Client: Which surface of the target, TnpV protein from Eubacteriales, does this antibody Fv cover?

Consultant: A mostly helical face that mixes aromatic, aliphatic and charged side chains. The structures and binding changes we discuss are computed predictions, not laboratory measurements.

Client: Here is the target: MRLSYGYRPLRRDYLREYKPGLWMVLVNSGKLADHLKGIERMAEQRVDTLLPQLMKAAGVTEELKARDQMAWVGLVNYCWARADEIILADLVYA

And the starting binder: VH: QVQLVQSGPEVKKPGASVKVSCKASGYTPNVATISWVRQAPGQGLEWLGWIHLNTGITNYAQKFQGRVTMTTDTSTSTASMELRSLRSDDTAVYYCARNGYVTKNGNIEKLTDFLDPWGQGTLVTVSS VL: DIQMTQSPVSLSASVGDRVTITCRASQSTSKGANWYQQKPGRAPKLLIYYNDKLGTGGPSRFSGRGSETEFSLTISSLQPEDFATYYCQQNEGFLTTFGQGTKLEIK

Predicted complex (target, then binder):
């Protein structure tokens, strides 16, 4: 399970490499840091929304954890991976 | 929009290993989840597992646990699947496919692992 | 593992016919079924996802339905391009299994 990824550096690197026009606008206006913080905050808020929905849909419960801890860990990892995929695709790498 | 392009055909002897690659294009950068599915000649579809390209997290079908390893190279948006201890009944076309999802208003609308698009397939022939 | 049993294994029909292919899961599922069309020498193509949603570019003559264990794909009026093999798929617990396929041939 991935414990932490910094969405801020991921957004920064994405803008620099794939969105050079927006990159230059943000750098030249001095607004890059505020933009990155904004994206990071939105991404973290979306994780808080998506993970519970994914876990509920996947059947991640305390009963499962007690019955089959390895299966429980596998489902939690899956939910985290899907949340990360959605957030990166829809927000951080948008 | 996303395209999956697979490595070329392979011919192997029993007991060997094979590694098939699948490159995703049309995204920058690619964060897809990729499933591997095989089809023996004249037979149906058989799922081997999936890998999340960004994190390397995997989930393998029980039948292939211990024989399959899936890896990722995020710098090239490439997933790879290695199948070890090959037997003649491993002869098949091996497909990669993207696990899809649908969102509405920023939320998951339906949680299912439908497969779209598919790569063109890679024939792996295992013969003595 | 959840087994998916398709019926029929093969089917002959004429252009214009209404055809239904069924799939039964060995245990209850909660993720719906997905359906794929495959023509010889080609990769499968997503046709229906989550029981009844059309995949991109799917013709409206295809429809599906599903319950916890019973799933079906219906083609309301067969066209020449619909003669293919069809597969159902389930993914409960995010572990995928496919039905064995239904080959739809021209009568």
């Amino acid at each position: 399970m991935r414990l932490s990824y910094g969405y801020r550096p991921l957004r920064r690197d994405y803008l620099r490499e794939y969105k050079p026009g927006l990159w230059m606008v943000l750098v030249n206006s001095g607004k890059l840091a505020d933009h990155l913080k904004g994206i990071e905050r939105m991404a973290e808020q979306r994780v808080d929304t998506l993970l519970p929905q994914l876990m509920k849909a996947a059947g991640v419960t305390e009963e499962l954890k007690a019955r089959d801890q390895m299966a429980w860990v596998g489902l939690v990892n899956y939910c985290w991976a899907r949340a990360d995929e959605i957030i990166l695709a829809d927000l951080v790498y948008a | 929009q996303v395209q999956l392009v697979q490595s070329g055909p392979e011919v192997k002897k029993p007991g060997a290993s094979v590694k098939v690659s699948c490159k995703a294009s049309g995204y920058t950068p690619n964060v897809a989840t990729i499933s591997w599915v095989r089809q023996a000649p004249g037979q149906g579809l058989e799922w081997l597992g999936w890998i999340h390209l960004n994190t390397g997290i995997t989930n393998y079908a029980q039948k292939f646990q211990g024989r399959v390893t899936m890896t990722t190279d995020t710098s090239t948006s490439t997933a790879s699947m290695e199948l070890r201890s090959l037997r003649s009944d491993d002869t098949a076309v091996y497909y990669c496919a993207r696990n899809g999802y649908v969102t509405k208003n920023g939320n998951i609308e339906k949680l299912t692992d439908f497969l779209d698009p598919w790569g063109q397939g890679t024939l792996v022939t295992v013969s003595s | 593992d959840i087994q998916m049993t398709q019926s029929p294994v093969s089917l002959s029909a004429s252009v214009g016919d209404r055809v239904t292919i069924t799939c039964r899961a060995s245990q209850s599922t909660s993720k719906g079924a997905n359906w794929y069309q495959q023509k010889p020498g080609r990769a499968p193509k997503l046709l229906i996802y989550y029981n009844d949603k059309l995949g991109t570019g799917g013709p409206s003559r295809f429809s599906g339905r599903g319950s916890e264990t019973e799933f079906s794909l219906t083609i309301s009026s067969l066209q020449p391009e619909d003669f293919a093999t069809y597969y159902c798929q389930q993914n409960e617990g995010f572990l995928t299994t496919f039905g064995q396929g239904t080959k739809l041939e021209i009568k």

Consultant: Numbering runs sequentially along each chain. I call binder residues heavy-chain or light-chain; all others are the target's. Each candidate is compared with the parent, the best design so far.

Client: Rate heavy-chain A32G, Y101F and D113N together as positive, negative or null for predicted affinity.

Consultant: Negative, most likely. In the parent, heavy-chain A32 grazes E85, heavy-chain Y101 rests against R82, E85 and I86, and heavy-chain D113 forms a salt bridge with R82 and a hydrogen bond with Y78. The candidate has no reliable pose, so its contacts are unknown, though losing that charge may matter.

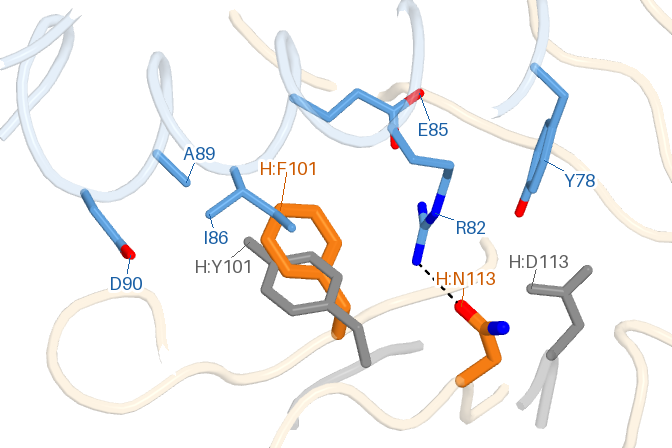
Heavy-chain Y101F and D113N near Y78, R82, E85 and I86, with old side chains gray, new ones orange and target residues blue. Only one of the repeated predictions is pictured each time, with dashes for its possible hydrogen bonds; a bond that most other predictions lack is treated as absent in the text.

Client: Do heavy-chain T28L, T55A and D113N do anything to binding?

Consultant: Yes, they are predicted to weaken it, again without a dependable pose. Heavy-chain T28 only brushes Y14 and Y18, and heavy-chain T55 brushes D84. Suspicion falls on the shared replacement, heavy-chain D113N, but neither candidate isolates it.

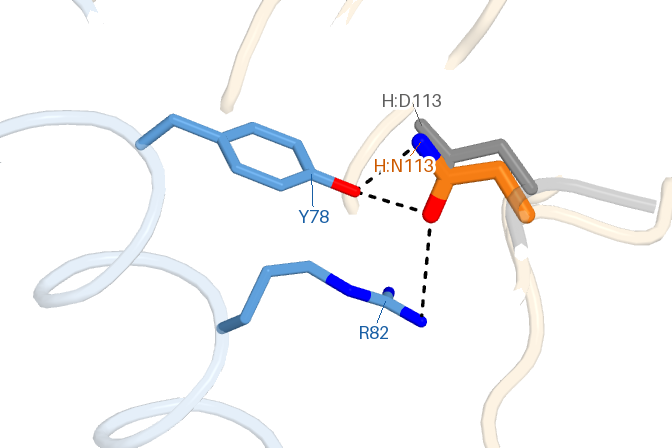
Heavy-chain D113N with target Y78 and R82.

Client: What is the expected binding outcome of heavy-chain T33S?

Consultant: Probably much improved binding, so this becomes the parent. Serine still hydrogen-bonds to E85, although the backbone bond goes. The pose shifts: heavy-chain Y27 gains a hydrogen bond to Y14 and packs against Y18, while heavy-chain V31 leaves L88 and Y93. Removing a methyl group may let the loop settle more comfortably.

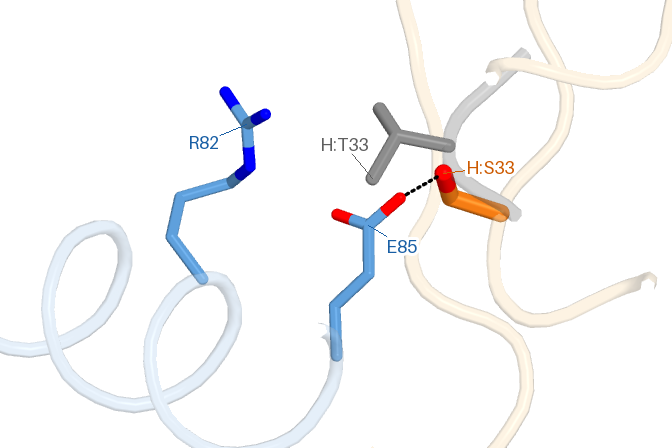
Heavy-chain T33S with target R82 and E85.

Client: Predict the effect of heavy-chain P29T and Y101R on complex formation.

Consultant: It is predicted to be disfavoured. Threonine keeps proline's contacts with Y14, Y18 and Y93. Arginine stays against E85 but gives up tyrosine's packing on I86 and A89 and its hydrogen bond to D90. An aromatic ring may suit that partly greasy patch better, though the replacements aren't separated.

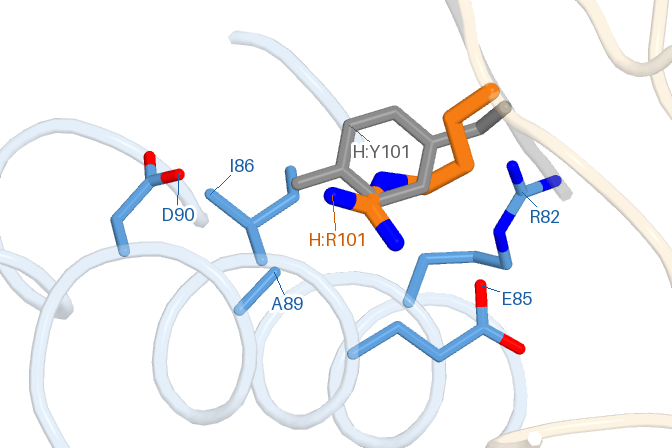
Heavy-chain Y101R with target R82, E85, I86, A89 and D90.

Client: Would light-chain G32A bind any differently from the parent?

Consultant: Yes, more weakly, by prediction. Neither residue makes lasting contact with the target. The pose moves, and heavy-chain W50 loses R82 while other contacts come and go, none clearly explaining the result.

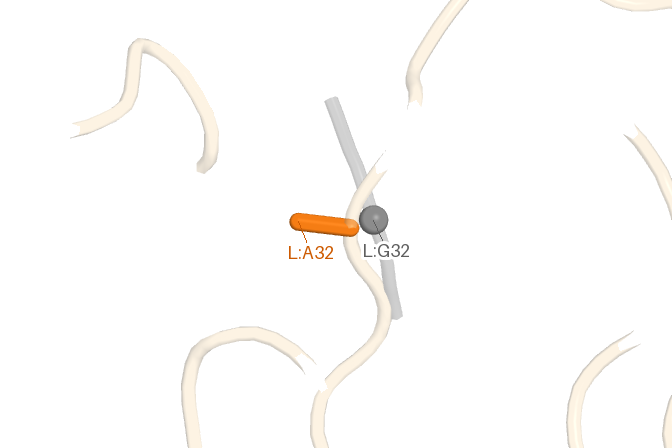
Light-chain G32A, with the old binder laid onto the new pose and no target residue close enough to draw.

Client: How do heavy-chain I57R, N59S and L111M rate for predicted affinity?

Consultant: Strongly negative, most likely. Arginine keeps isoleucine's packing on N77 and A81, adding W80 and a hydrogen bond to N77. Methionine adds R82 to leucine's contact with I86. However, serine lets go of Y78, and heavy-chain Y27 loses its bond to Y14. The local gains apparently fail to cover the losses.

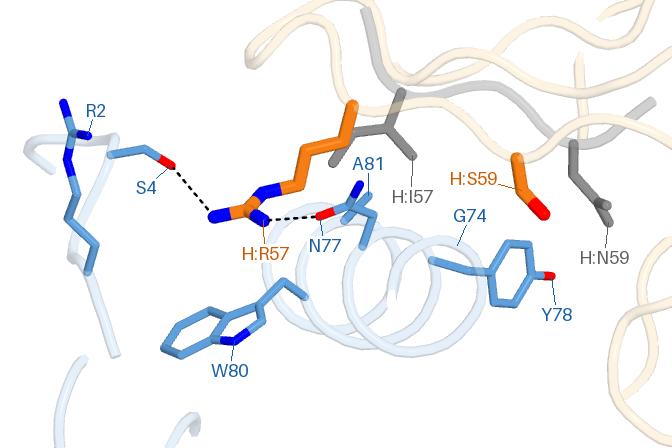
Heavy-chain I57R and N59S near target N77, Y78, W80 and A81.

Client: Does heavy-chain D113L do anything to binding?

Consultant: Yes, it is predicted to weaken it greatly. Leucine lies against R82 but cannot form aspartate's salt bridge. Together with both asparagine candidates, this suggests that R82 wants a negative partner.

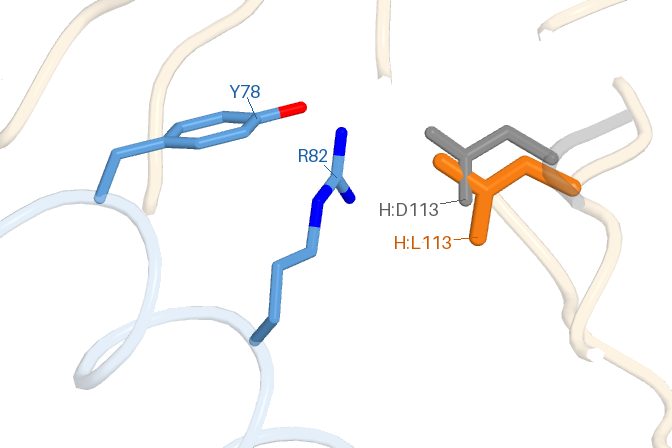
Heavy-chain D113L with target Y78 and R82.

Client: What do you expect from heavy-chain S33Y?

Consultant: Probably greatly diminished binding, with no trustworthy pose. Serine's small hydroxyl-bearing side chain bonds to E85, and a whole ring plausibly crowds that spot.

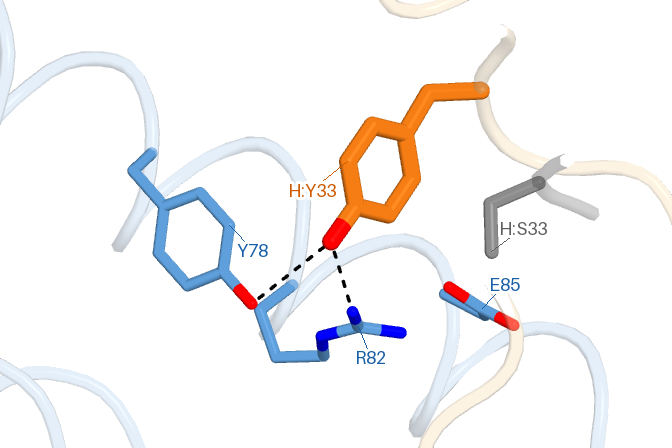
Heavy-chain S33Y with target Y78, R82 and E85.

Client: Predict the effect of heavy-chain H52N, Y101F and T103I on complex formation.

Consultant: It is predicted to be favoured, and all three carry forward. Asparagine preserves histidine's hydrogen bonds to D84 and the backbone of A81. Phenylalanine loses the bond to D90 but stays on E85 and I86. Isoleucine reaches I86, where threonine had no stable contact. Better hydrophobic cover of I86 may help, but no replacement earns the credit alone.

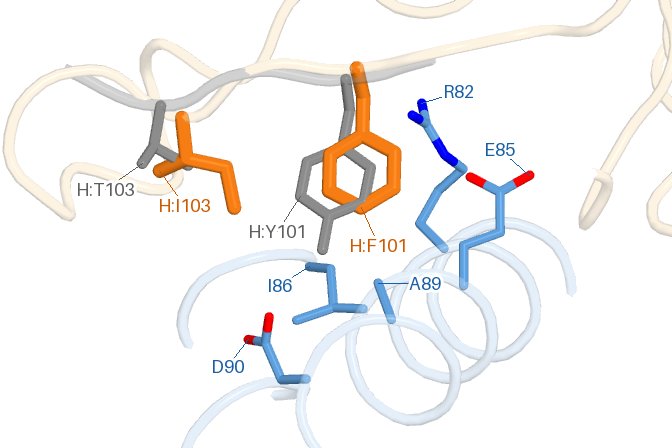
Heavy-chain Y101F and T103I with target R82, E85, I86, A89 and D90.

Client: Would heavy-chain G26K bind any differently from this parent?

Consultant: Yes, it is expected to bind more weakly. Glycine just grazes Y18, lysine finds no lasting partner, and neighbouring heavy-chain Y27 loses both Y14 and Y18. Glycine may permit the backbone shape that positions that tyrosine.

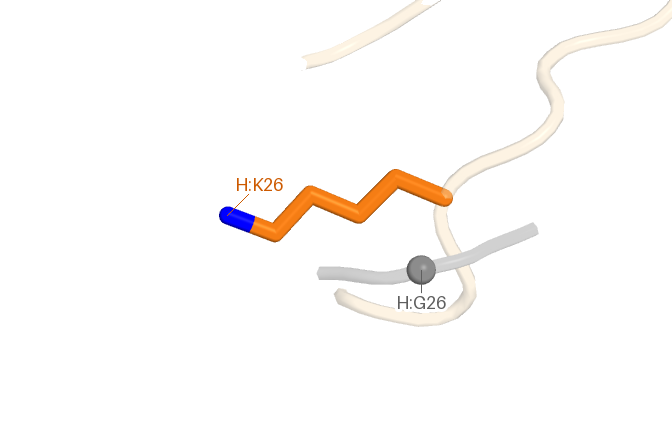
Heavy-chain G26K, with no target residue close enough to draw.

Client: Rate heavy-chain A32L and E109S for predicted affinity.

Consultant: Positive, most likely, and they join the parent. Alanine packs only against E85, whereas leucine also reaches L88, A89 and Y93. Serine gives up glutamate's salt bridge with K56 and most of its contact with A57. Filling the hydrophobic patch plausibly outweighs that, though neither replacement appears alone.

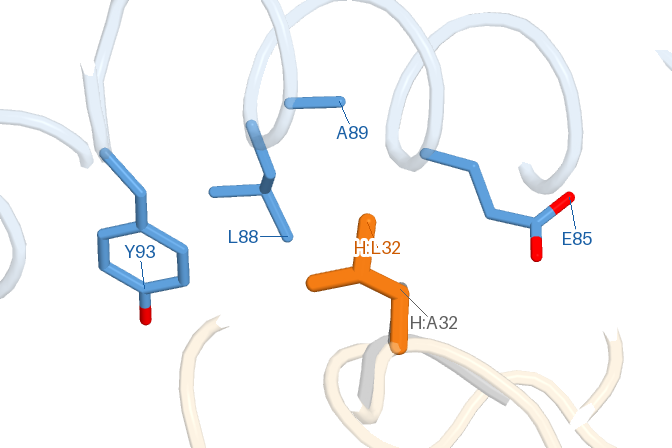
Heavy-chain A32L with target E85, L88, A89 and Y93.

Client: Do heavy-chain N54W and I108F do anything to binding?

Consultant: Yes, the prediction is a sharp weakening. Tryptophan spreads over Y5, L10, L88 and Y93 but drops asparagine's hydrogen bond to D84, and heavy-chain N52 loses its own bond to D84. Phenylalanine keeps isoleucine's contacts with L50, Q53 and L54 and adds I86. Extra packing seems a poor trade for that carboxylate's partners.

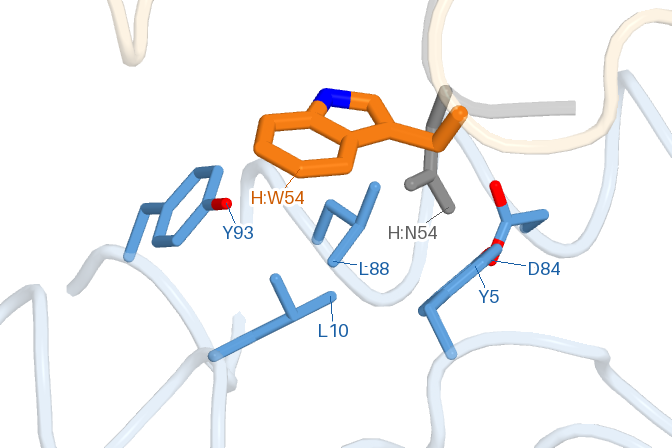
Heavy-chain N54W with target Y5, L10, D84, L88 and Y93.

Client: What is the expected outcome of heavy-chain P29F, N52E and N59A?

Consultant: Probably diminished binding. Phenylalanine retains proline's contacts and adds E17. Glutamate trades asparagine's hydrogen bonds for a negative charge close to D84, and alanine abandons Y78. Repulsion is a plausible contributor.

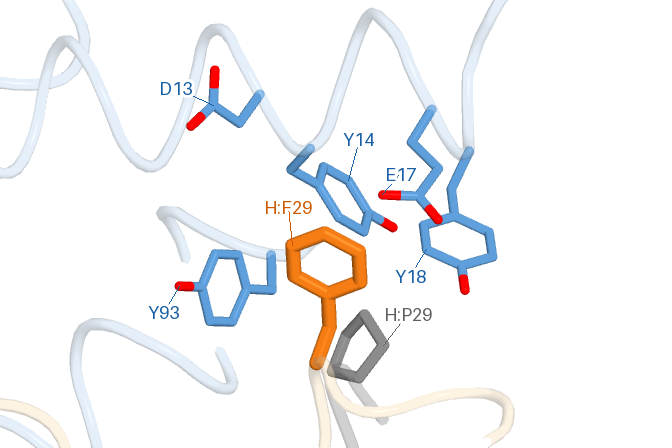
Heavy-chain P29F with target D13, Y14, E17, Y18 and Y93.

Client: Predict the effect of heavy-chain S33T on complex formation.

Consultant: It is predicted to be strongly disfavoured. Threonine still bonds to E85, but the pose shifts, taking heavy-chain Y27 off Y14 and Y18 and heavy-chain L32 off E85. This mirrors the earlier forward replacement, supporting the idea that the methyl group disturbs the fit.

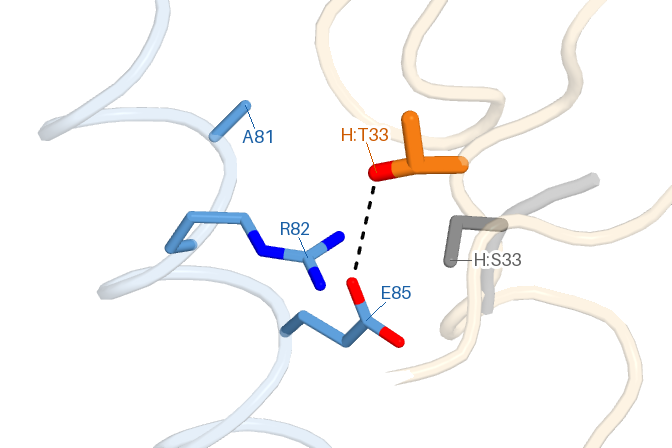
Heavy-chain S33T with target A81, R82 and E85.

Client: Would heavy-chain S33W with light-chain F94M bind any differently?

Consultant: Yes, far more weakly in the prediction. Tryptophan presses on Y78, R82 and E85 without serine's hydrogen bond, and heavy-chain N52 loses its bond to D84. Methionine keeps Y78 but exchanges A58 for G74 and L75. Crowding at heavy-chain position 33 fits the earlier results, though methionine may contribute.

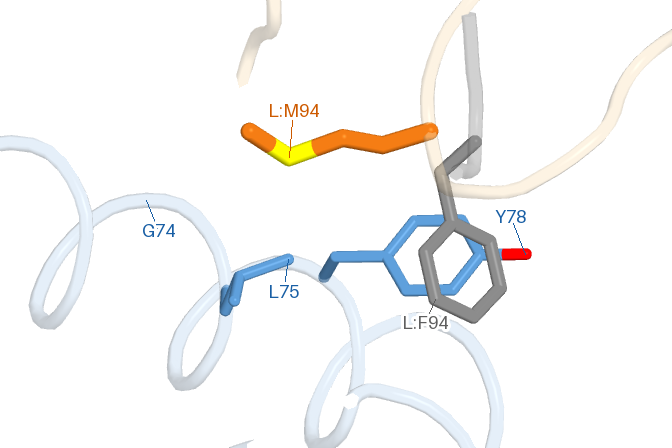
Light-chain F94M with target G74, L75 and Y78, the old binder laid onto the new pose.

Client: Rate heavy-chain S33T and N52F with light-chain F94Y for predicted affinity.

Consultant: Strongly negative, most likely. Threonine now only skims A81 and E85. Phenylalanine packs against A81 and D84 without asparagine's hydrogen bonds, and tyrosine keeps Y78 while swapping A58 for L75. The threonine is costly alone, so the other two are hard to judge.

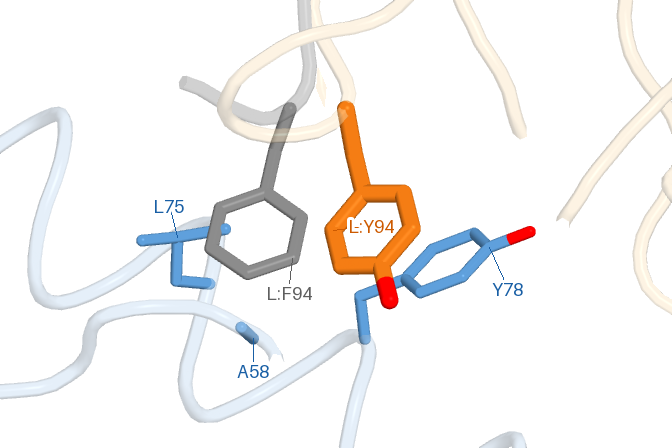
Light-chain F94Y with target A58, L75 and Y78, the old binder laid onto the new pose.

Client: Which design comes out best?

Consultant: The one with heavy-chain A32L, T33S, H52N, Y101F, T103I and E109S. It is predicted to bind far better than the start, with a confidently modelled interface.

Its sequence is: VH: QVQLVQSGPEVKKPGASVKVSCKASGYTPNVLSISWVRQAPGQGLEWLGWINLNTGITNYAQKFQGRVTMTTDTSTSTASMELRSLRSDDTAVYYCARNGFVIKNGNISKLTDFLDPWGQGTLVTVSS VL: DIQMTQSPVSLSASVGDRVTITCRASQSTSKGANWYQQKPGRAPKLLIYYNDKLGTGGPSRFSGRGSETEFSLTISSLQPEDFATYYCQQNEGFLTTFGQGTKLEIK

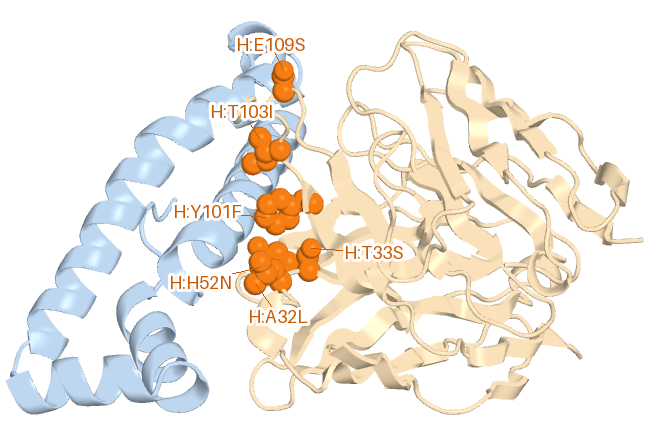
The final complex, target pale blue and binder pale orange, with side chains that differ from the start as orange spheres.

Client: So what does this target want from a binder?

Consultant: The predictions favour matched polar partners along its helix: heavy-chain S33 for E85, heavy-chain D113 for R82, and hydrogen-bonding heavy-chain N52 and N54 for D84. Serine and aspartate have the firmest support, from single replacements.

Around them, the predictions favour nonpolar cover: heavy-chain L32 on L88, A89 and Y93, heavy-chain F101 and I103 on I86, and heavy-chain I108 on L50 and L54. Heavy-chain Y27 and P29 hold Y14 and Y18, while heavy-chain W50 and N59 and light-chain F94 meet Y78.

They argue against anything larger than serine at heavy-chain position 33, neutralising heavy-chain D113, or replacing heavy-chain G26 or light-chain G32. Less certainly, they discourage putting negative charge or bulky rings in place of the asparagines beside D84.